# A minibinder on the strand edge of RimP

The binder covered a surface of the ribosome maturation factor RimP, from Ignavibacteriota, made up of an exposed β-strand edge, a neighbouring helix and a patch of loops.

Target sequence: MKLTLPDHIVEYLQKLCKENEVHLLEAVLRGSPQKMLLEVFIDSETGIVHSNCKNIGKSLNDLSETDEFLSKVSQIEVSSPGADQPLRFPWQYSKHIGRVLECNLKNKIKIQGKLISADAESITLALKPSKSPKITTEQSANEMTVPFSDIVSSKVVISFV

Starting binder, 79 residues: MIYKIKIKKDGIEYYLIIRVGEGPSISLIYPNKKGKRIIKSVYIYDKEDFISILKEVLDDDDLKDPLKEYKDILLKKLQ

Predicted structure:
């Protein structure tokens, strides 16, 4: 069964995220009509902290007491994207400088490296010694600059003990 | 490894869930007055990020008192 968020909820989420200086990545209804689960994914240029989720969750909870649609929702989750969620937009990259990315490029090329820099058009990765595809770039010390137009998907590789 | 801490404040029970390892995250789960479940989750990418978010949660005005007995234990385990 297909569940669809009403337009007024989508518009409210966009307004709420703008007021809280975060971006709405996605809002998803899941479950059944009897037990609907609303998942709200947010991100920002500097990264999501506890107070971001707290403030947005409070606003949604408050609205759920009066809004006809939200009052029927059994669960609301507000979260940052997990590491299994690919980076979708250039502005998501700079906060991950110093972290390892796994990037799938055009022509089924896969690379992994430490993110050194990111701007509006490209990223620069520090690669480990390995067989790399031949790409014509200016390099210094195993660095590779990749335009976003060549990136199919990117994920942050979790480094956590 | 998952740490699940039950928090009671003003008669309401909710949970702080700290996930270490795969899918590291810090989450709060609580019902509102009508039994609706509200979940707030911050996903973590490295140890410095984890410590920063954990400290923010432990210092939150709404959470610091019920969490004070856990503060030293949680911070020590992450060192």
């Amino acid at each position: 069964m297909k569940l669809t968020l009403p337009d007024h909820i989508v518009e409210y989420l966009q307004k709420l995220c703008k007021e809280n200086e975060v971006h709405l990545l996605e809002a998803v209804l899941r479950g059944s009509p009897q037990k609907m689960l609303l998942e709200v994914f947010i991100d920002s240029e500097t990264g999501i902290v506890h107070s971001n989720c707290k403030n947005i969750g409070k606003s949604l909870n408050d609205l759920s007491e009066t809004d006809e649609f939200l009052s029927k929702v059994s669960q609301i989750e507000v979260s940052s994207p997990g590491a299994d969620q690919p980076l979708r937009f250039p502005w998501q990259y700079s906060k991950h400088i110093g972290r390892v990315l796994e990037c799938n490029l055009k022509n089924k090329i896969k690379i992994q490296g430490k993110l050194i820099s990111a701007d509006a058009e490209s990223i620069t990765l520090a690669l480990k010694p390995s067989k790399s595809p031949k790409i014509t770039t200016e390099q210094s010390a195993n660095e590779m600059t990749v335009p976003f137009s060549d990136i199919v998907s990117s994920k942050v590789v979790i480094s956590f003990v | 490894m998952i740490y699940k801490i039950k928090i009671k404040k003003d008669g309401i029970e909710y949970y702080l869930i700290i996930r270490v390892g795969e899918g590291p995250s810090i989450s709060l789960i609580y019902p509102n007055k009508k039994g609706k479940r509200i979940i707030k989750s911050v996903y973590i990418y490295d140890k410095e990020d984890f410590i920063s978010i954990l400290k923010e949660v432990l210092d939150d005005d709404d959470l610091k008192d019920p969490l004070k007995e856990y503060k030293d234990i949680l911070l020590k385990k992450l060192q």

The binder's fourth strand paired with the target from Ser74 to Ser80. Its first helix met the target's Val49 and His50, while its loops reached Arg99 and Phe160. All structures and outcomes here were computed, and none was measured in a laboratory.

Each variant was made from, and compared with, the best design so far, called the working design. Substitutions always refer to the binder.

## 1. L28W and D49G

The predicted effect of L28W with D49G was weaker binding. The binder's Leu28, in the third strand, had grazed the target's His50, and its helical Asp49 had grazed Arg99. Neither replacement made steady contact, and binder Glu56 lost its hydrogen bond to the target's Ser51 side chain. Glycine may also have loosened the helix.

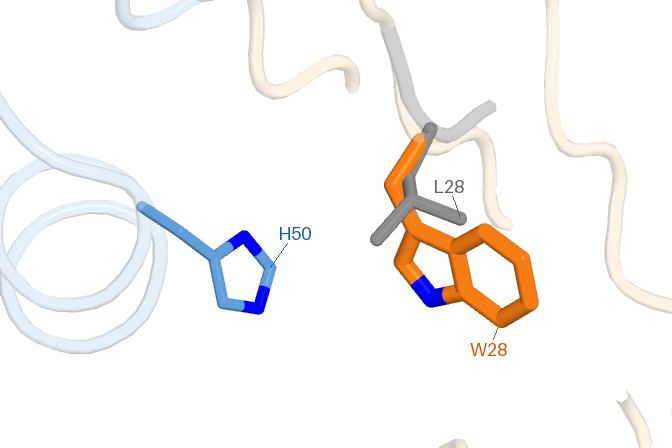
L28W beside the target's His50, with the old side chain gray, the new one orange and target residues blue. Dashes in these pictures mark polar contacts in a single prediction; the description keeps to bonds found in a majority of the models.

## 2. Y45W and E56V

Against the working design, the Y45W/E56V variant lost heavily on predicted affinity. In its loop, tryptophan kept most of tyrosine's packing, but traded a hydrogen bond to the target's Pro81 backbone for one to Ser159. Helical Glu56 had rested on the target's Val49 and His50 and hydrogen-bonded to His50 and Ser51. Valine, short and nonpolar, only brushed His50.

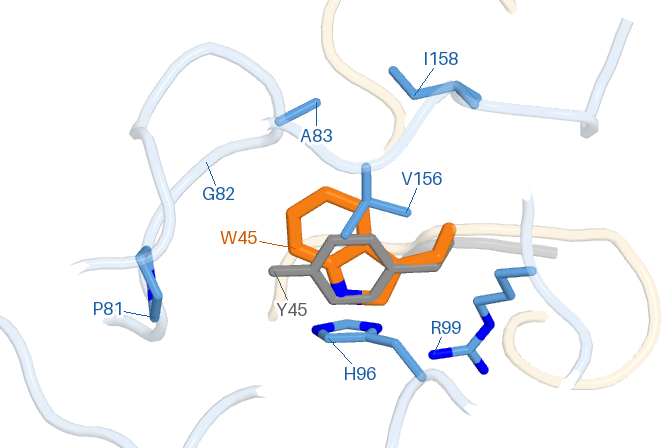
Y45W among the target's Pro81, Ala83, His96, Arg99 and Val156.

## 3. Y43F and D60S

In modelled binding, the Y43F/D60S variant underperformed the working design. Phenylalanine preserved the fourth strand's contacts with the target's Ser80, Pro81 and Gly82. Serine, however, gave up the loop aspartate's salt bridge to target Lys54 and hydrogen bond to His50, making the missing charge the more plausible cause.

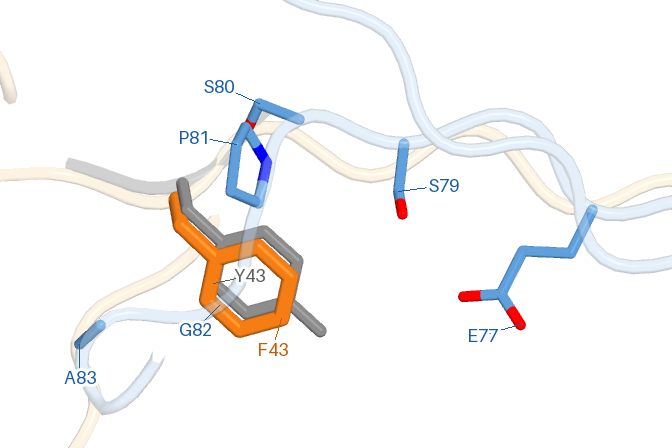
Y43F near the target's Ser80, Pro81 and Gly82.

## 4. I38F and E56V

For I38F with E56V, predicted binding deteriorated sharply. On the pairing strand, phenylalanine lay against the target's Asn61 and Ile76, as isoleucine had. Val56 made no steady contact, and binder Ile53 and Asp60 lost contacts with target Val49 and His50, respectively. The same losses in variant 2 cast suspicion on valine, though it was never tried alone.

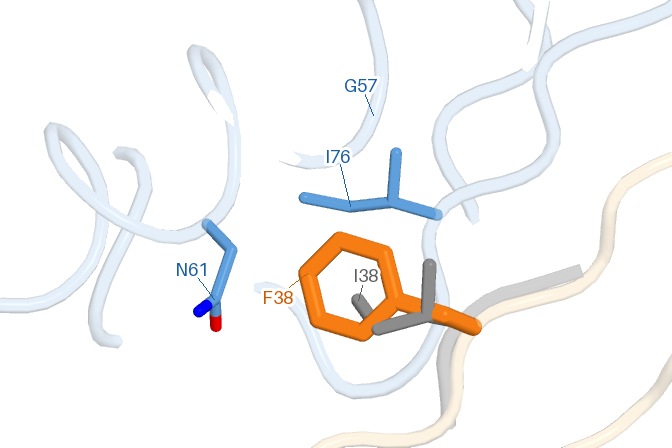
I38F beside the target's Gly57, Asn61 and Ile76.

## 5. V42E and Y45F

V42E with Y45F was expected to weaken binding. Glutamate abandoned valine's packing against the target's Ile48, although its backbone bonded to Ser80 and Ala83. Phenylalanine retained the ring contacts but lacked the hydroxyl that had reached target Pro81. Placing a charge at a hydrophobic contact may have been costly.

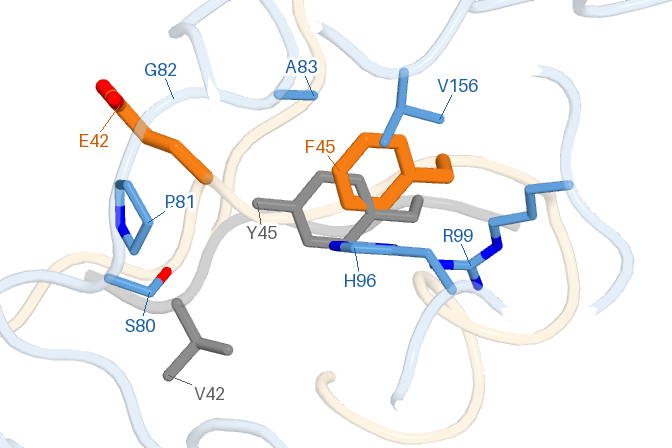
Y45F and V42E near the target's Ser80, Pro81, Ala83, His96 and Arg99.

## 6. P24Y and D46P

The P24Y/D46P variant lost to the working design on computed affinity. Both substitutions lay in loops. Pro24 had nestled against the target's Ile158 and Phe160, whereas tyrosine only skimmed Phe160. Pro46 touched target Arg99 but could not retain aspartate's salt bridge. Binder Asp49 took over that pairing, while Tyr45 lost contact with target His96 and Arg99.

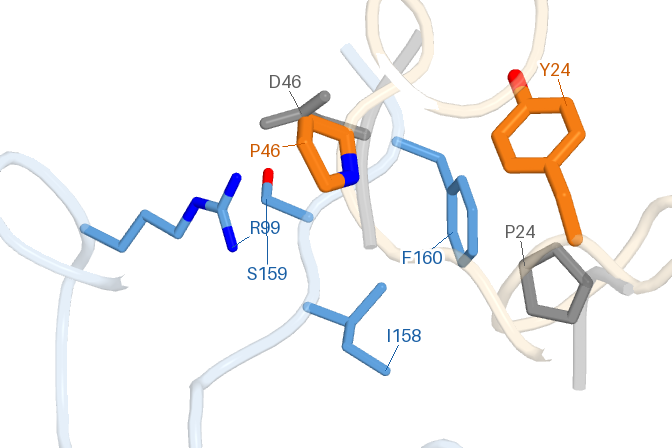
D46P and P24Y near the target's Arg99, Ile158 and Phe160.

## 7. I38M and E56F

Predicted binding of the I38M/E56F variant paralleled that of the working design. Methionine kept isoleucine's contacts with the target's Asn61 and Ile76. Phe56 surrendered glutamate's hydrogen bonds yet, unlike valine, still leaned on target Val49. Those bonds therefore seemed dispensable here, perhaps because a large nonpolar side chain compensated. The pair was not kept.

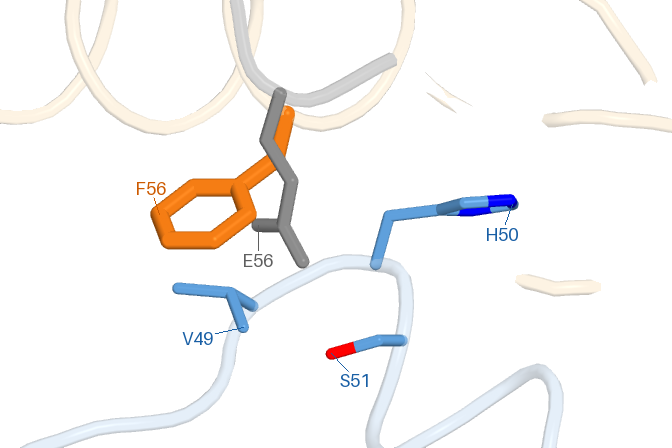
E56F beside the target's Val49, His50 and Ser51.

## 8. N32D and R37L

With N32D and R37L, predicted binding improved, and this variant became the working design. Asp32, in the third strand, still touched the target's Asn61 but lost asparagine's hydrogen bond. Leu37 preserved arginine's backbone pairing with target Ser74 and Ile76 and its packing against Gln75. Binder Ile44 gained contact with target Phe160, but the contacts did not clearly explain the improvement.

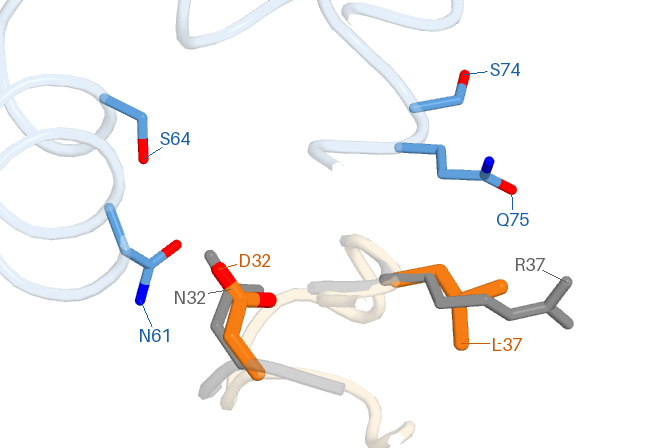
R37L and N32D near the target's Asn61, Ser74 and Gln75.

## 9. L37R and K40I

L37R with K40I was predicted to make binding neither stronger nor weaker. The restored arginine kept the strand pairing and added a hydrogen bond to the target's Gln75. Isoleucine, on the same strand, met target Cys53 and Lys54 as lysine had. Leucine thus appeared replaceable in this combination, but the working design stood.

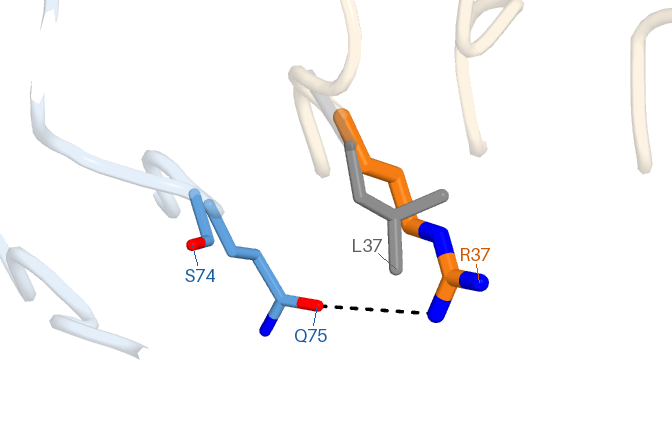
L37R beside the target's Ser74 and Gln75.

## 10. L37E and E56D

Against the working design, the L37E/E56D variant fell behind in predicted affinity. Glu37 added a hydrogen bond to the target's Gln75. Asp56 kept glutamate's hydrogen bonds but no longer packed against target His50, and binder Ile53 slipped off Val49. Preserving polar contacts was apparently insufficient when the surrounding packing thinned.

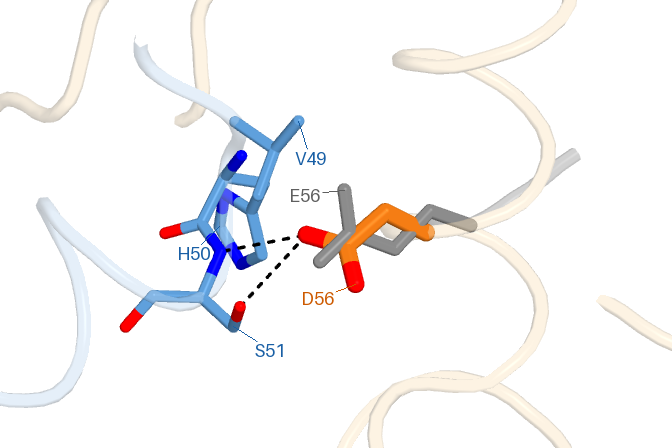
E56D beside the target's Val49, His50 and Ser51.

## 11. P24K and V57F

The P24K/V57F variant's modelled binding fell short of the working design's. Lysine kept proline's contact with the target's Phe160 but lost Ile158. Helical Phe57 touched target His50 as valine had, while adjacent Glu56 lost its packing there and its bonds to Ser51. The larger ring may have crowded its neighbour.

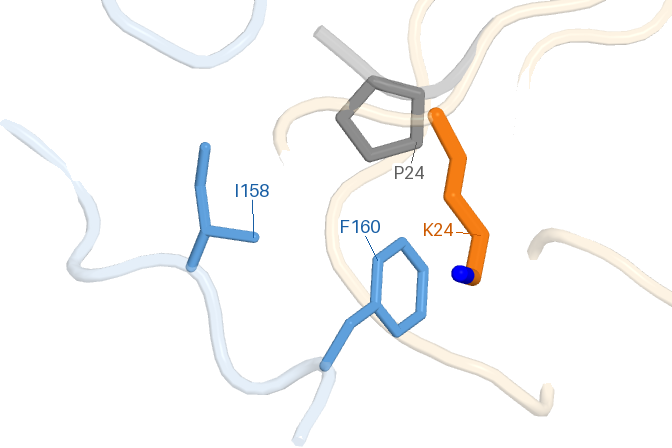
P24K beside the target's Ile158 and Phe160.

## 12. I38Q and K40Y

For I38Q with K40Y, computed binding improved, and both were carried into the working design. Glutamine added a hydrogen bond to the target's Asn61, which isoleucine had merely touched. Tyrosine extended lysine's contacts with target Cys53 and Lys54 to His50 and Gly57. Binder Asp32 also bonded to Asn61, and Asp62 gained a salt bridge to target Lys58. An amide partner and a broad ring plausibly suited this helix face, though their contributions could not be separated.

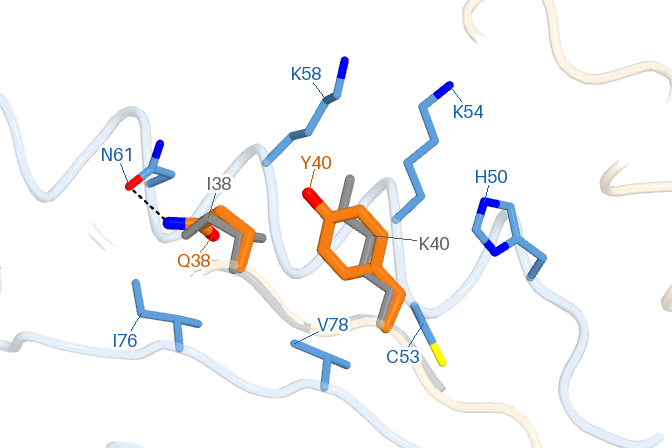
K40Y and I38Q against the target's His50, Cys53, Lys54, Lys58 and Asn61.

## 13. I53W and D60P

The predicted effect of I53W with D60P was much weaker binding. In the binder's helix, tryptophan exchanged isoleucine's contact with target Val49 for one with His50. Proline removed Asp60's salt bridge to target Lys54, and binder Asp62 lost its bridges to Lys54 and Lys58. The rigid proline may have reshaped the whole acidic loop.

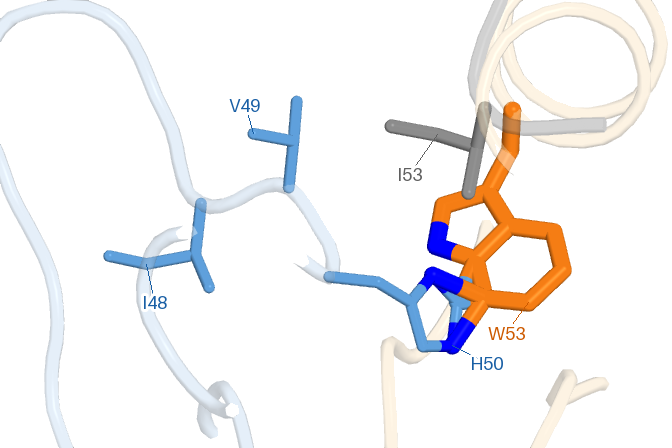
I53W near the target's Ile48, Val49 and His50.

## 14. K36Y and L37S

The K36Y/L37S variant lost on predicted affinity to the working design. Lys36 had hydrogen-bonded to the backbone of the target's Leu70, Ser71 and Val73, at a helix end where carbonyls welcome a positive charge. Tyrosine lay against target Val73 and Ser74 without those bonds. Ser37 maintained strand pairing but lost the packing against target Gln75.

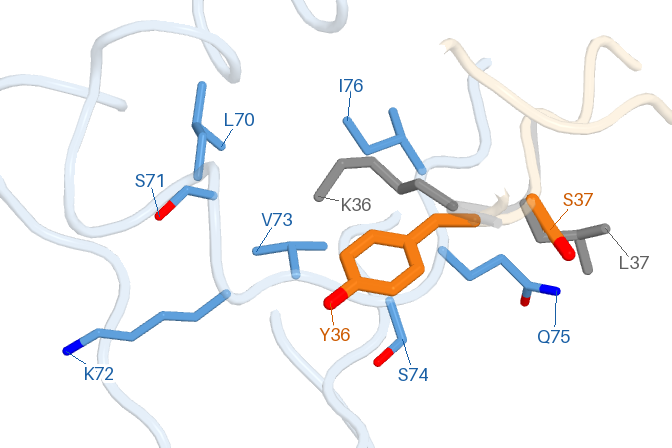
K36Y and L37S beside the target's Leu70, Ser71, Val73, Ser74 and Gln75.

## 15. P24K and L37A

In modelled binding, the P24K/L37A variant greatly underperformed the working design. Lys24 again missed the target's Ile158, and binder Asp32 lost its bond to Asn61. Alanine retained the backbone pairing and still touched target Gln75. Its smaller surface and lower strand propensity may have mattered, but the contacts scarcely accounted for so large a decline.

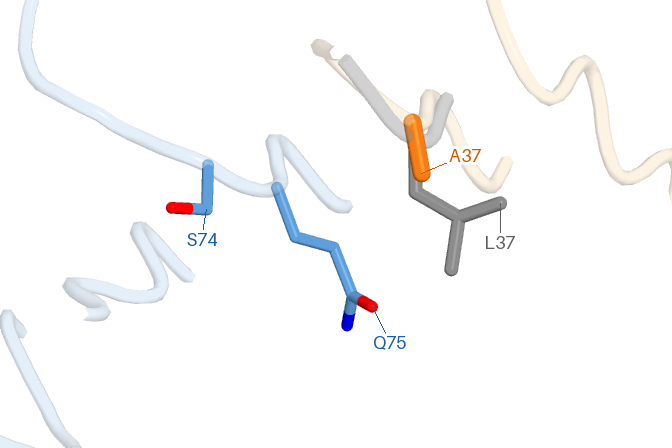
L37A beside the target's Ser74 and Gln75.

## 16. L28R and I44V

With L28R and I44V, expected binding deteriorated. Leu28 had by now settled against the target's His50; arginine lost that contact and approached Lys54, probably causing repulsion. Binder Tyr40 also left His50. In the loop, Val44 met target Phe160, where isoleucine had only grazed Ala83 and Ile158.

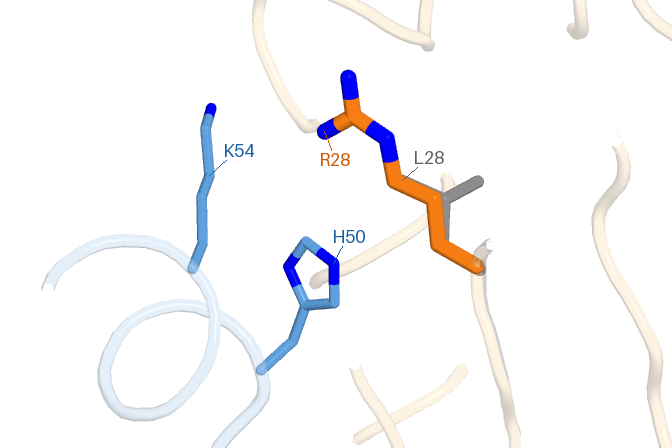
L28R near the target's His50 and Lys54.

## 17. K47E and I53V

K47E with I53V was predicted to weaken binding. Both lay in the binder's first helix. Residue 47 stayed at the fringe of the target's Phe160 despite its reversed charge. Valine, one carbon shorter than isoleucine, no longer reached target Val49, which offered the more direct explanation.

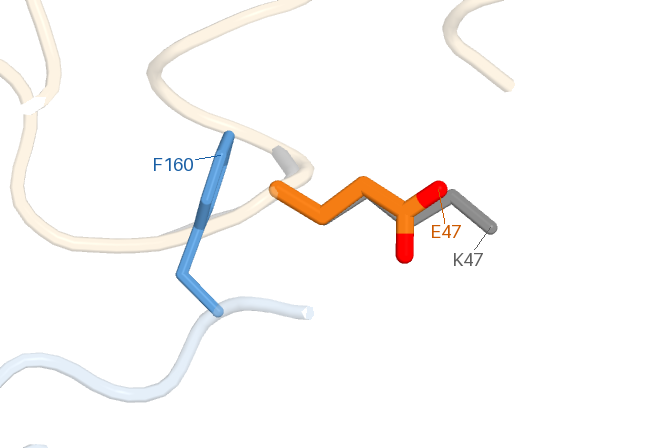
K47E near the target's Phe160.

## 18. G21F and S41N

Against the working design, the G21F/S41N variant tied on predicted affinity. Loop residue Gly21 had skimmed the target's Phe160, whereas phenylalanine rested on Val161. Asn41 kept serine's strand pairing and added a hydrogen bond to target Glu77 and packing against Ser79, while binder Tyr40 lost target Gly57. The added contacts brought no evident net benefit, and the pair was not kept.

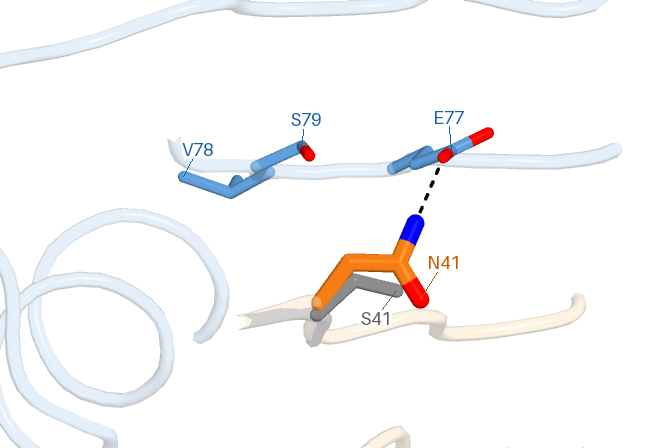
S41N beside the target's Glu77, Val78 and Ser79.

## The resulting design

The best design overall was variant 12, carrying N32D, R37L, I38Q and K40Y. It was predicted to bind better than the starting design, with a confidently modelled interface.

Final binder: MIYKIKIKKDGIEYYLIIRVGEGPSISLIYPDKKGKLQIYSVYIYDKEDFISILKEVLDDDDLKDPLKEYKDILLKKLQ

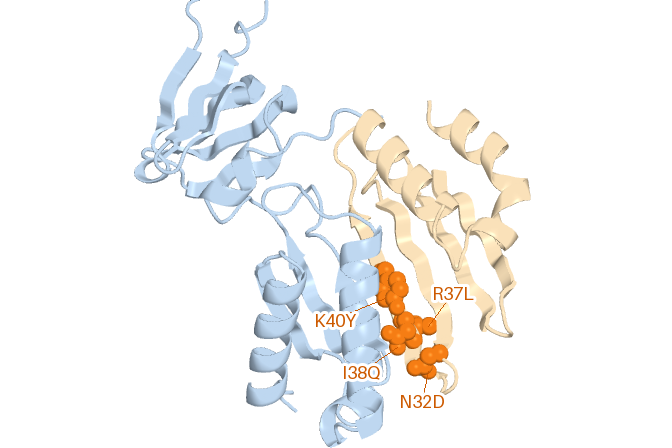
The final complex, with the target pale blue, the binder pale orange and side chains that differ from the start as orange spheres.

## What the target asked of a binder

Because substitutions came in pairs, preferences at single positions remained inferences. The predictions favoured a backbone-paired strand through binder residues 37 to 43, with leucine or arginine at 37 rather than a small or acidic residue. Facing the target's helix, they favoured Gln38 and Asp32 as polar partners for Asn61, together with aromatic Tyr40. Binder Lys36 suited the backbone carbonyls at that helix's end, and acidic Asp60 and Asp62 complemented the target's Lys54 and Lys58.

Around the target's Ile48, Val49 and His50, the models favoured retaining the binder's aliphatic Leu28, Val42, Ile53 and Val57. Position 56 appeared to need enough reach to pack, which glutamate or phenylalanine supplied. At the loop patch, they favoured binder Pro24 against Ile158 and Phe160, and Tyr45 and Asp46 beside Arg99.

The predictions argued against valine at binder position 56, positive charge at 28 near the target's Lys54, negative charge at 42, and proline in place of either salt-bridging aspartate at 46 or 60.